Designing a minibinder against the antitoxin HicB

The chosen site on the bacterial antitoxin HicB posed a mixed chemical problem. Acidic side chains, which are costly to strip of water, lay among greasy patches, exposed backbone and a few basic groups. A binder had to cover the grease without stranding the charges. All structures and binding changes here came from a prediction model, not from measurement.

Target sequence: MKKDFKYYLKLKYTERIKRNSDGSYFAEIEELPGCMTEADTKEQVLQMLEDAKRDWLEVALKRKIAVPEPSVDDYSGKFNVRMPKFLHRNLAYRAKSEGVSLNTLISTTLANAIKQ

Starting binder sequence: MSEEEEIKEIEETLIAFAELIFEAIDTSDPERKEEIEERMQELADEVKNPKLAFTLVSLMRQIKSGNISRIERFIEHMGERNQ

This is the structural model for those sequences.
Amino acid sequence: MKKDFKYYLKLKYTERIKRNSDGSYFAEIEELPGCMTEADTKEQVLQMLEDAKRDWLEVALKRKIAVPEPSVDDYSGKFNVRMPKFLHRNLAYRAKSEGVSLNTLISTTLANAIKQ
Amino acid sequence: MSEEEEIKEIEETLIAFAELIFEAIDTSDPERKEEIEERMQELADEVKNPKLAFTLVSLMRQIKSGNISRIERFIEHMGERNQ
């Protein structure tokens, strides 16, 4: 499949938003060097950032420069884990008793453990 | 392109662009502003360094949006990202 302007527009790039000391907002796309903008409100800066992304992609494609893809694509969020049967059962039971999916219980538990 | 040539291109281009910005702020003549914008576009098209080209296009968009009063901070952010 050819990677064209439309392909890159759909990718989920990492957007960084920073509030300036005067209350305005600066925004940039981490993976696209030089793709940045500022505006008075968070809503405006996000809209202007989308426009800046379009401009960035047009320049890159016109000049035939390789367009970086989001770093999130390096990690799918899916991997296989092997565990003892008793642990699997305890996790499943706990998820059911808490009213969440097994996936959600594991993700939340790991997020809390990494936070510390 | 050598690191010294790349740095020199960045410095010369930023100085030229800053001079155009300063002139655009000072002039009230719509025809002169349009000429300055055309010169900015020509400079951006001639730049060999792709990172600099992207930065200049972003800066031109910021100027067109009418947010000129914050241009110095925007340039500082660009300088931090180009290091």
């Amino acid at each position: 499949m050819k990677k064209d302007f439309k392909y890159y527009l759909k990718l989920k790039y990492t957007e960084r938003i920073k509030r300036n000391s005067d209350g305005s907002y600066f925004a940039e796309i981490e993976e696209l060097p030089g793709c940045m903008t500022e505006a008075d409100t968070k809503e405006q800066v996000l809209q202007m950032l989308e426009d800046a992304k379009r401009d960035w992609l047009e320049v890159a494609l016109k000049r035939k420069i390789a367009v970086p893809e989001p770093s999130v694509d390096d990690y799918s969020g899916k991997f296989n884990v092997r565990m003892p049967k008793f642990l699997h059962r305890n996790l499943a039971y706990r998820a059911k008793s808490e009213g969440v999916s097994l996936n959600t219980l594991i993700s939340t538990t790991l997020a809390n453990a990494i936070k510390q | 392109m050598s690191e010294e040539e790349e740095i020199k291109e960045i410095e010369e281009t930023l100085i030229a662009f800053a001079e155009l910005i300063f002139e655009a702020i000072d002039t009230s003549d719509p025809e002169r502003k349009e000429e300055i914008e055309e010169r900015m576009q020509e400079l951006a098209d001639e730049v060999k360094n792709p990172k600099l080209a992207f930065t200049l296009v972003s800066l031109m968009r910021q100027i067109k949006s009418g947010n000129i009063s914050r241009i110095e901070r925007f340039i500082e952010h660009m300088g931090e990202r180009n290091q």

The 83-residue binder met the target mainly through its third and fourth helices. Each candidate added binder substitutions to the baseline, the best design so far, and was compared with it. Baseline changes are noted as they occurred.

The first candidate combined F54V and R73F. Binder Phe54, in helix 3, lay against target Trp56, Val59, Ala60 and Ile65, while Arg73, in helix 4, touched target Asn20 and paired with Asp22. Predicted binding was impaired. The model could not place the binder confidently, leaving the cause open, though valine may have been too short for that hydrophobic patch.

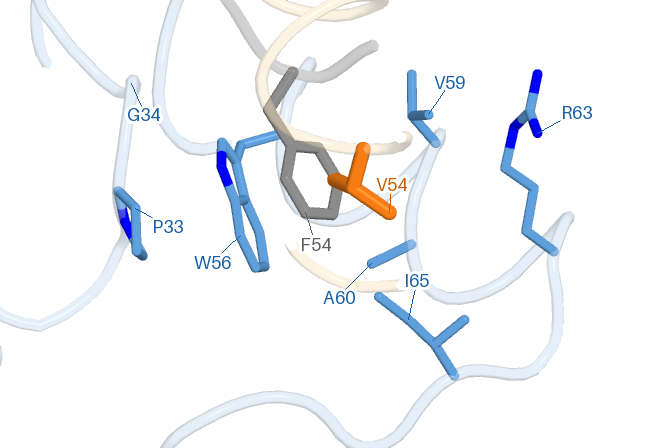
F54V near target Trp56, Val59, Ala60 and Ile65, with the old side chain gray, the new one orange and target residues blue. Here and below, any dashes link polar atoms that lie close in one sampled model; only those that persist from model to model count as bonds in the text.

Next came T55V and R81S. Binder Thr55 grazed target Gly34, and Arg81, in helix 4, rested on target Met36 and formed a salt bridge with Glu28. The variant was predicted to keep roughly the baseline's affinity. Val55 made no steady contact and Ser81 only brushed the target. Perhaps Arg81's salt bridge had been offset by repulsion from nearby target Arg16.

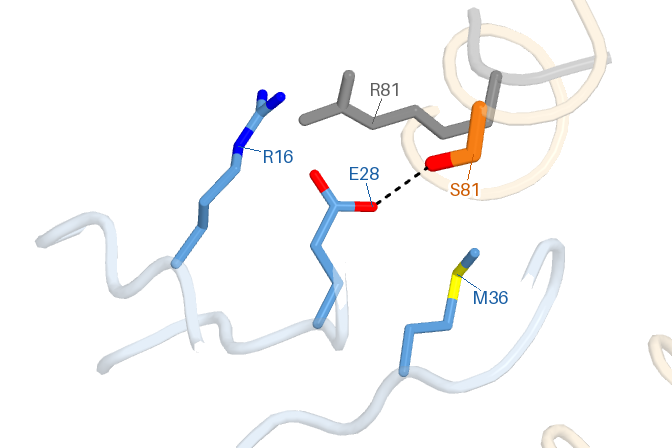
R81S with target Arg16, Glu28 and Met36.

V57A and N67Q altered binder Val57, which sat against target Asp55 and Val59, and loop residue Asn67, which skimmed target Glu38 and Met48. This candidate was modelled as the weaker binder. No reliable complex emerged; trimming valine may have left a gap, but neither substitution was isolated.

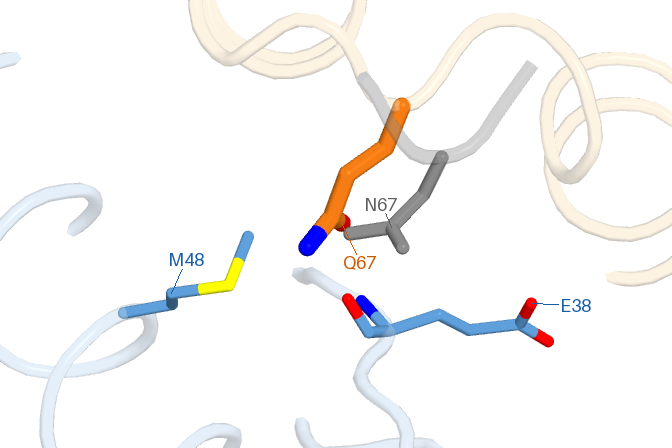
N67Q with target Glu38 and Met48.

F54L and S65Y changed binder Phe54, on the patch around target Trp56, and Ser65, which grazed target Met48. The predicted outcome was a large gain, and this became the baseline. Leu54 kept the same partners, and Tyr65 still only grazed Met48. Binder Ala53 now met target Arg63, and Ser58 added packing and a backbone hydrogen bond with target Met36, while Arg70 left target Ser24. Leucine, slimmer than phenylalanine but longer than valine, may have seated helix 3 better, although tyrosine could share the credit.

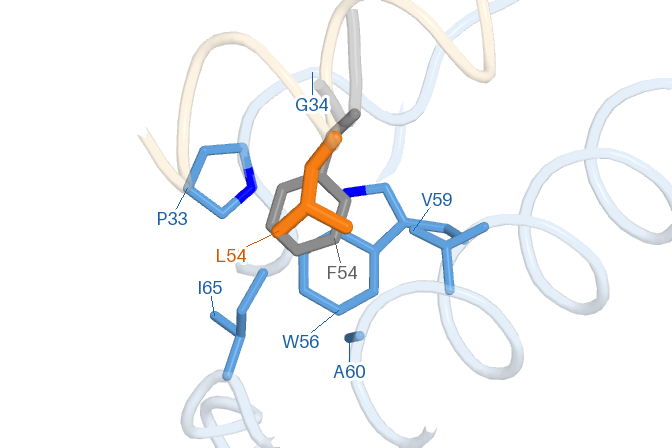
F54L with target Trp56, Val59, Ala60 and Ile65.

Another candidate carried A18V and R70N. Binder Ala18 had no steady target contact, whereas Arg70 reached from a loop to target Asp22 and Asp40. With both substitutions in place, predicted binding fell sharply. Val18 stayed out of the interface and Asn70 scarcely reached Asp22. The lost salt bridges were a likely cause, though valine might also have disturbed the binder's fold.

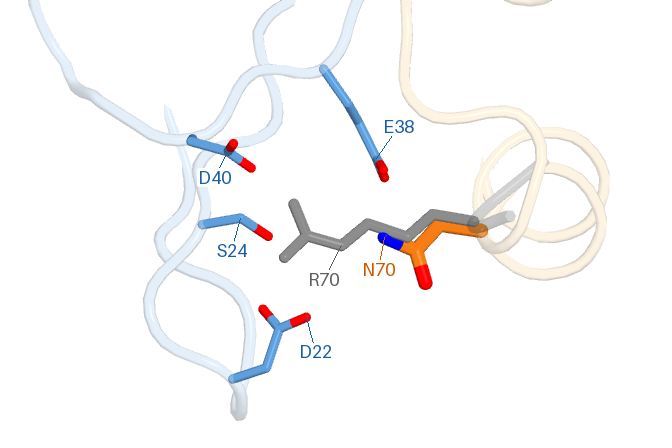
R70N with target Asp22, Ser24, Glu38 and Asp40.

R61T was then paired with R70N. Binder Arg61, in helix 3, lay along target Asp51 and Ala52 and formed a salt bridge with Asp55; Arg70 paired with target Asp22 and Asp40. The calculations indicated that this strongly disfavored complex formation. Thr61 hydrogen-bonded to Asp55 and Asn70 to Asp40, and neighboring contacts shifted. Neutral hydrogen bonds apparently could not replace charge pairing on so acidic a surface.

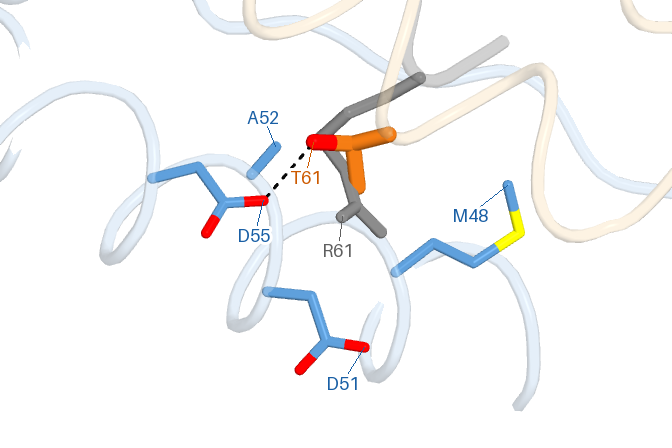
R61T with target Met48, Asp51, Ala52 and Asp55.

R61H and R81A replaced binder Arg61, the partner of target Asp55, and Arg81, which in this baseline engaged target Glu28, Glu30 and Met36. Predicted binding was severely impaired. His61 touched target Met48 and Asp51 without a salt bridge, and Ala81 made only glancing contact. Since Arg81 had earlier seemed dispensable, the shorter, mostly neutral histidine was the likelier cause.

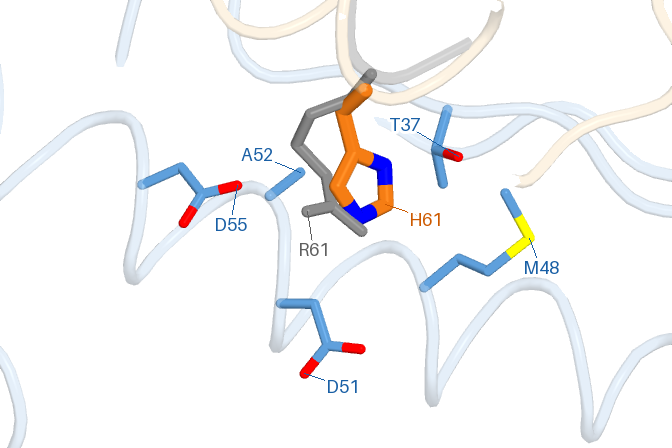
R61H with target Met48, Asp51, Ala52 and Asp55.

E46S and S58R changed binder Glu46, which brushed target Arg63, and Ser58, which hydrogen-bonded to the backbone of target Gly34 and Met36. The variant was expected to lose much of its affinity. Its placement was uncertain, but a long arginine plausibly could not fit where serine had nestled against the backbone.

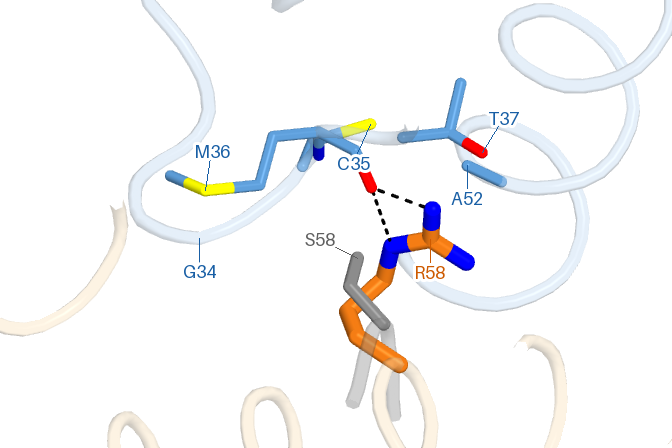
S58R with target Gly34, Cys35, Met36, Thr37 and Ala52.

R61M and R81W followed, at the binder arginines that paired with target Asp55 and Glu28, respectively. This candidate was modelled as a far weaker binder. No dependable arrangement was found. Methionine offers much of arginine's reach without its charge, so length alone may not have sufficed, though tryptophan's bulk could also have interfered.

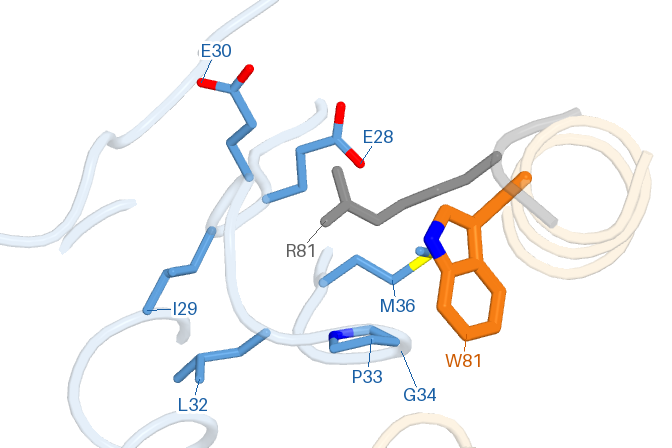
R81W with target Glu28, Glu30, Pro33 and Met36.

P50T and R70H altered binder Pro50, which rested on target Ile65 at the start of helix 3, and Arg70, the partner of target Asp22 and Asp40. The computed outcome was a loss. Thr50 kept the Ile65 contact, but His70 only skimmed target Asp22 and Glu38, again suggesting that this position needed reach and positive charge.

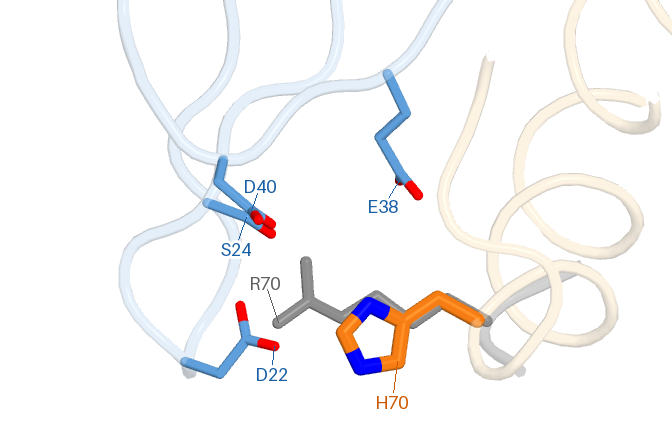
R70H with target Asp22, Ser24, Glu38 and Asp40.

A53D and S58Q changed binder Ala53, which touched target Arg63, and Ser58, bonded to the backbone of target Gly34 and Met36. With these in place, predicted binding dropped steeply. Asp53 formed a salt bridge with Arg63, but the backbone hydrogen bonds from binder Ala44 and Asp45 to that arginine vanished. Gln58 turned to target Cys35 and Ala52. The new contacts probably did not repay the disrupted ones.

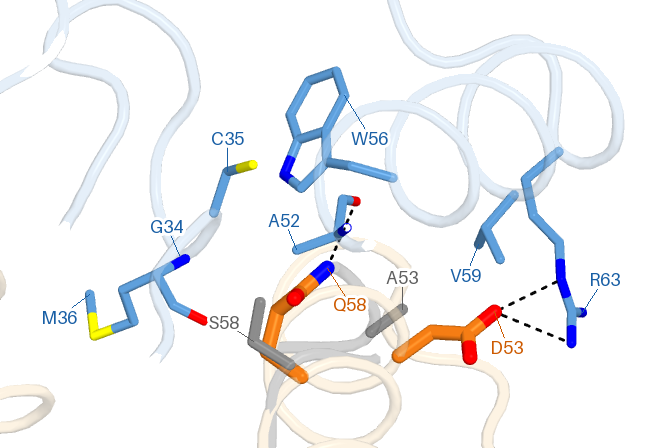
S58Q and A53D with target Gly34, Met36, Ala52 and Arg63.

The next pair was R61F and M78L. Binder Arg61 paired with target Asp55, and Met78, in helix 4, lay on target Met36. The calculations indicated that the pair strongly disfavored association. Leu78 kept Met36 and added target Gly34, while Phe61 met target Met48, Asp51 and Ala52, and binder Ser58 stopped packing against Met36. An aromatic ring presumably left the aspartates without a compensating charge.

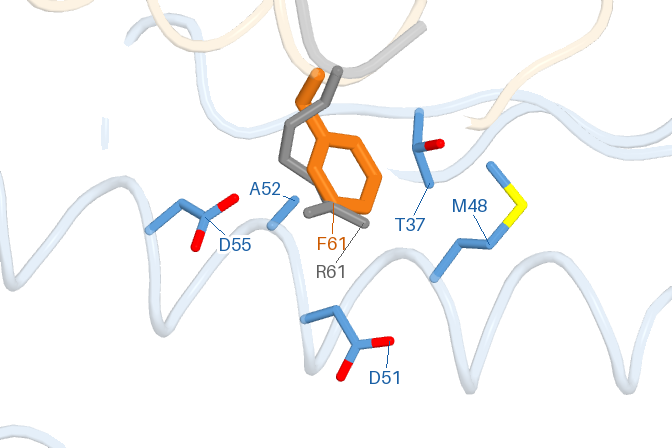
R61F with target Met48, Asp51, Ala52 and Asp55.

P50D and T55V changed binder Pro50, against target Ile65, and Thr55, at the edge of target Gly34. Predicted binding was improved, and this became the baseline. Asp50 kept Ile65 and added a salt bridge to target Arg63, although binder Asp45 lost its backbone bond to that residue. Val55 still only grazed Gly34. The new charge pair was the likelier contributor, but it was never tested alone.

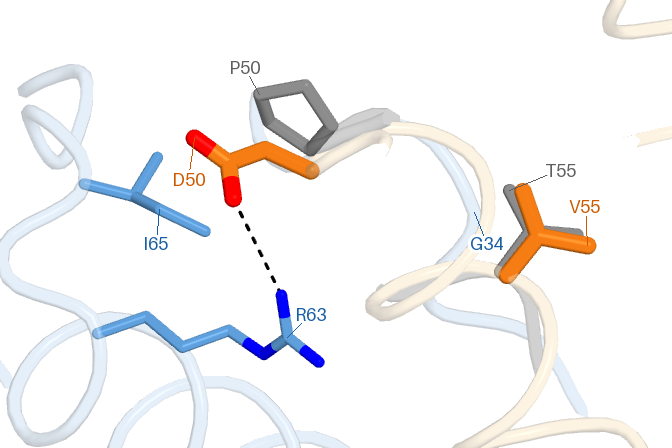
P50D and T55V with target Gly34, Arg63 and Ile65.

K51L and R73S came next. Binder Lys51 had no steady contact, while Arg73 now touched target Asn20 and Ser24 and paired with Asp22 and Glu38. The variant was predicted to retain about the same affinity, so the baseline stood. Ser73 lost those contacts, while Leu51 reached target Pro33 and binder His77 and Arg81 found new packing. Either the changes offset each other or Arg73 mattered less than its contacts implied.

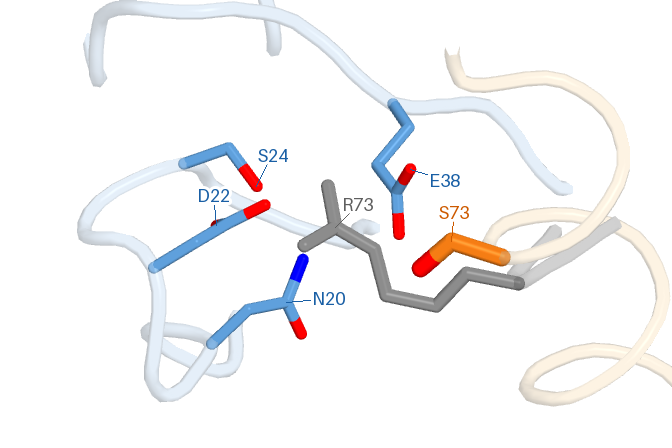
R73S with target Asn20, Asp22, Ser24 and Glu38.

E34K and R70N replaced binder Glu34, which had no steady target contact, and Arg70, still paired with target Asp22 and Asp40. This candidate was modelled as the weaker binder. Lys34 stayed clear, Asn70 managed only a hydrogen bond to Asp40, and binder Phe74 left target Phe26. The missing charge at position 70 again offered the simplest explanation.

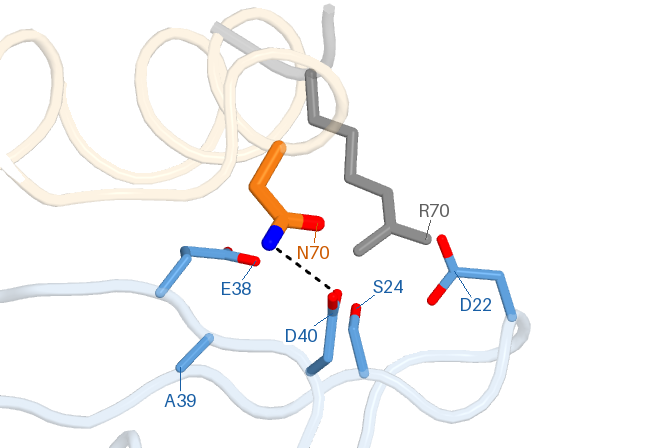
R70N with target Asp22, Glu38 and Asp40.

A44R and K51L altered binder Ala44, in helix 2, whose backbone hydrogen-bonded to target Arg63, and Lys51, which lacked a steady partner. The predicted outcome was a large loss. Arg44 gave up that bond, Leu51 met target Pro33, and binder Arg61 lost its salt bridge to target Asp51 and some packing, despite new contacts from Tyr65. Because K51L had been tolerated before, suspicion fell on placing a bulky cation near Arg63.

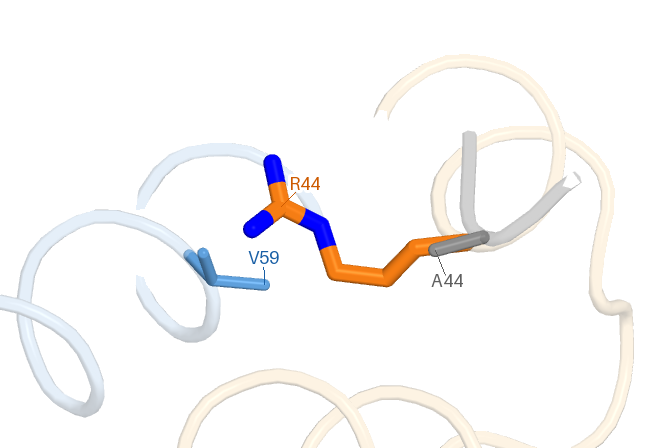
A44R with target Val59.

A44R was also combined with R61T. Binder Ala44 held target Arg63 through its backbone, and Arg61 paired with target Asp51 and Asp55. With both substitutions in place, predicted binding fell. Arg44 kept the backbone bond this time and touched target Val59, while Thr61 met target Met48 and Ala52 but neither aspartate. The lost salt bridges probably contributed, though the contacts did not explain why this loss was milder than the previous one.

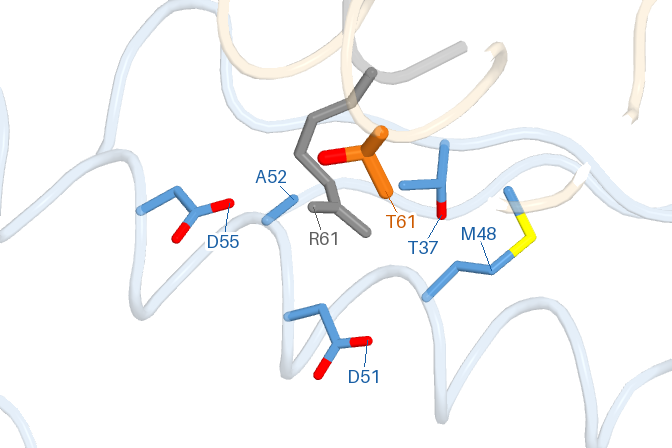
R61T with target Met48, Asp51, Ala52 and Asp55.

S58R and R73K changed binder Ser58, tucked against target Gly34 and Met36, and Arg73, paired with target Asp22 and Glu38. The calculations indicated that this strongly disfavored complex formation. The model settled on no convincing placement. Lysine preserved the charge at a position that had tolerated serine, so crowding at position 58 seemed more likely responsible.

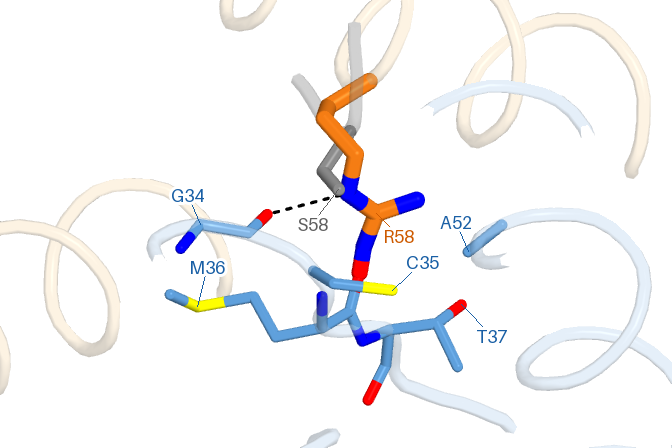
S58R with target Gly34, Cys35, Met36, Thr37 and Ala52.

The best design carried P50D, F54L, T55V and S65Y. Its interface was confidently modelled, and it was predicted to bind far better than the starting design.

Final binder sequence: MSEEEEIKEIEETLIAFAELIFEAIDTSDPERKEEIEERMQELADEVKNDKLALVLVSLMRQIKYGNISRIERFIEHMGERNQ

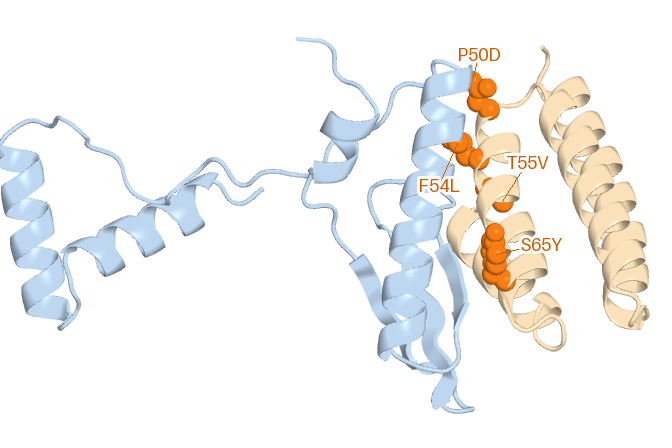
The final complex, with the target pale blue, the binder pale orange and side chains that differ from the start as orange spheres.

For this target, the predictions favored a hydrophobic contact held in place by well-positioned charges. Binder position 54 suited leucine, alongside Tyr65, and together with Val57 it covered the patch around target Trp56 and Val59. Position 58 favored a small serine able to hydrogen-bond to the target backbone. Arginine was preferred at 61, facing target Asp51 and Asp55, and at 70, facing target Asp22 and Asp40. Around target Arg63, the favored arrangement was aspartate at binder position 50 with alanines at 44 and 53. Binder Gln62 and Phe74 also sat against the target's strands but were never varied, while positions 73 and 81 appeared more forgiving.

The predictions argued against enlarging position 58, removing the charge at 61 or 70, putting arginine at 44 and, less firmly, shortening 54 or 57 too far. Because substitutions always came in pairs, these preferences remained inferences, strongest where different candidates agreed.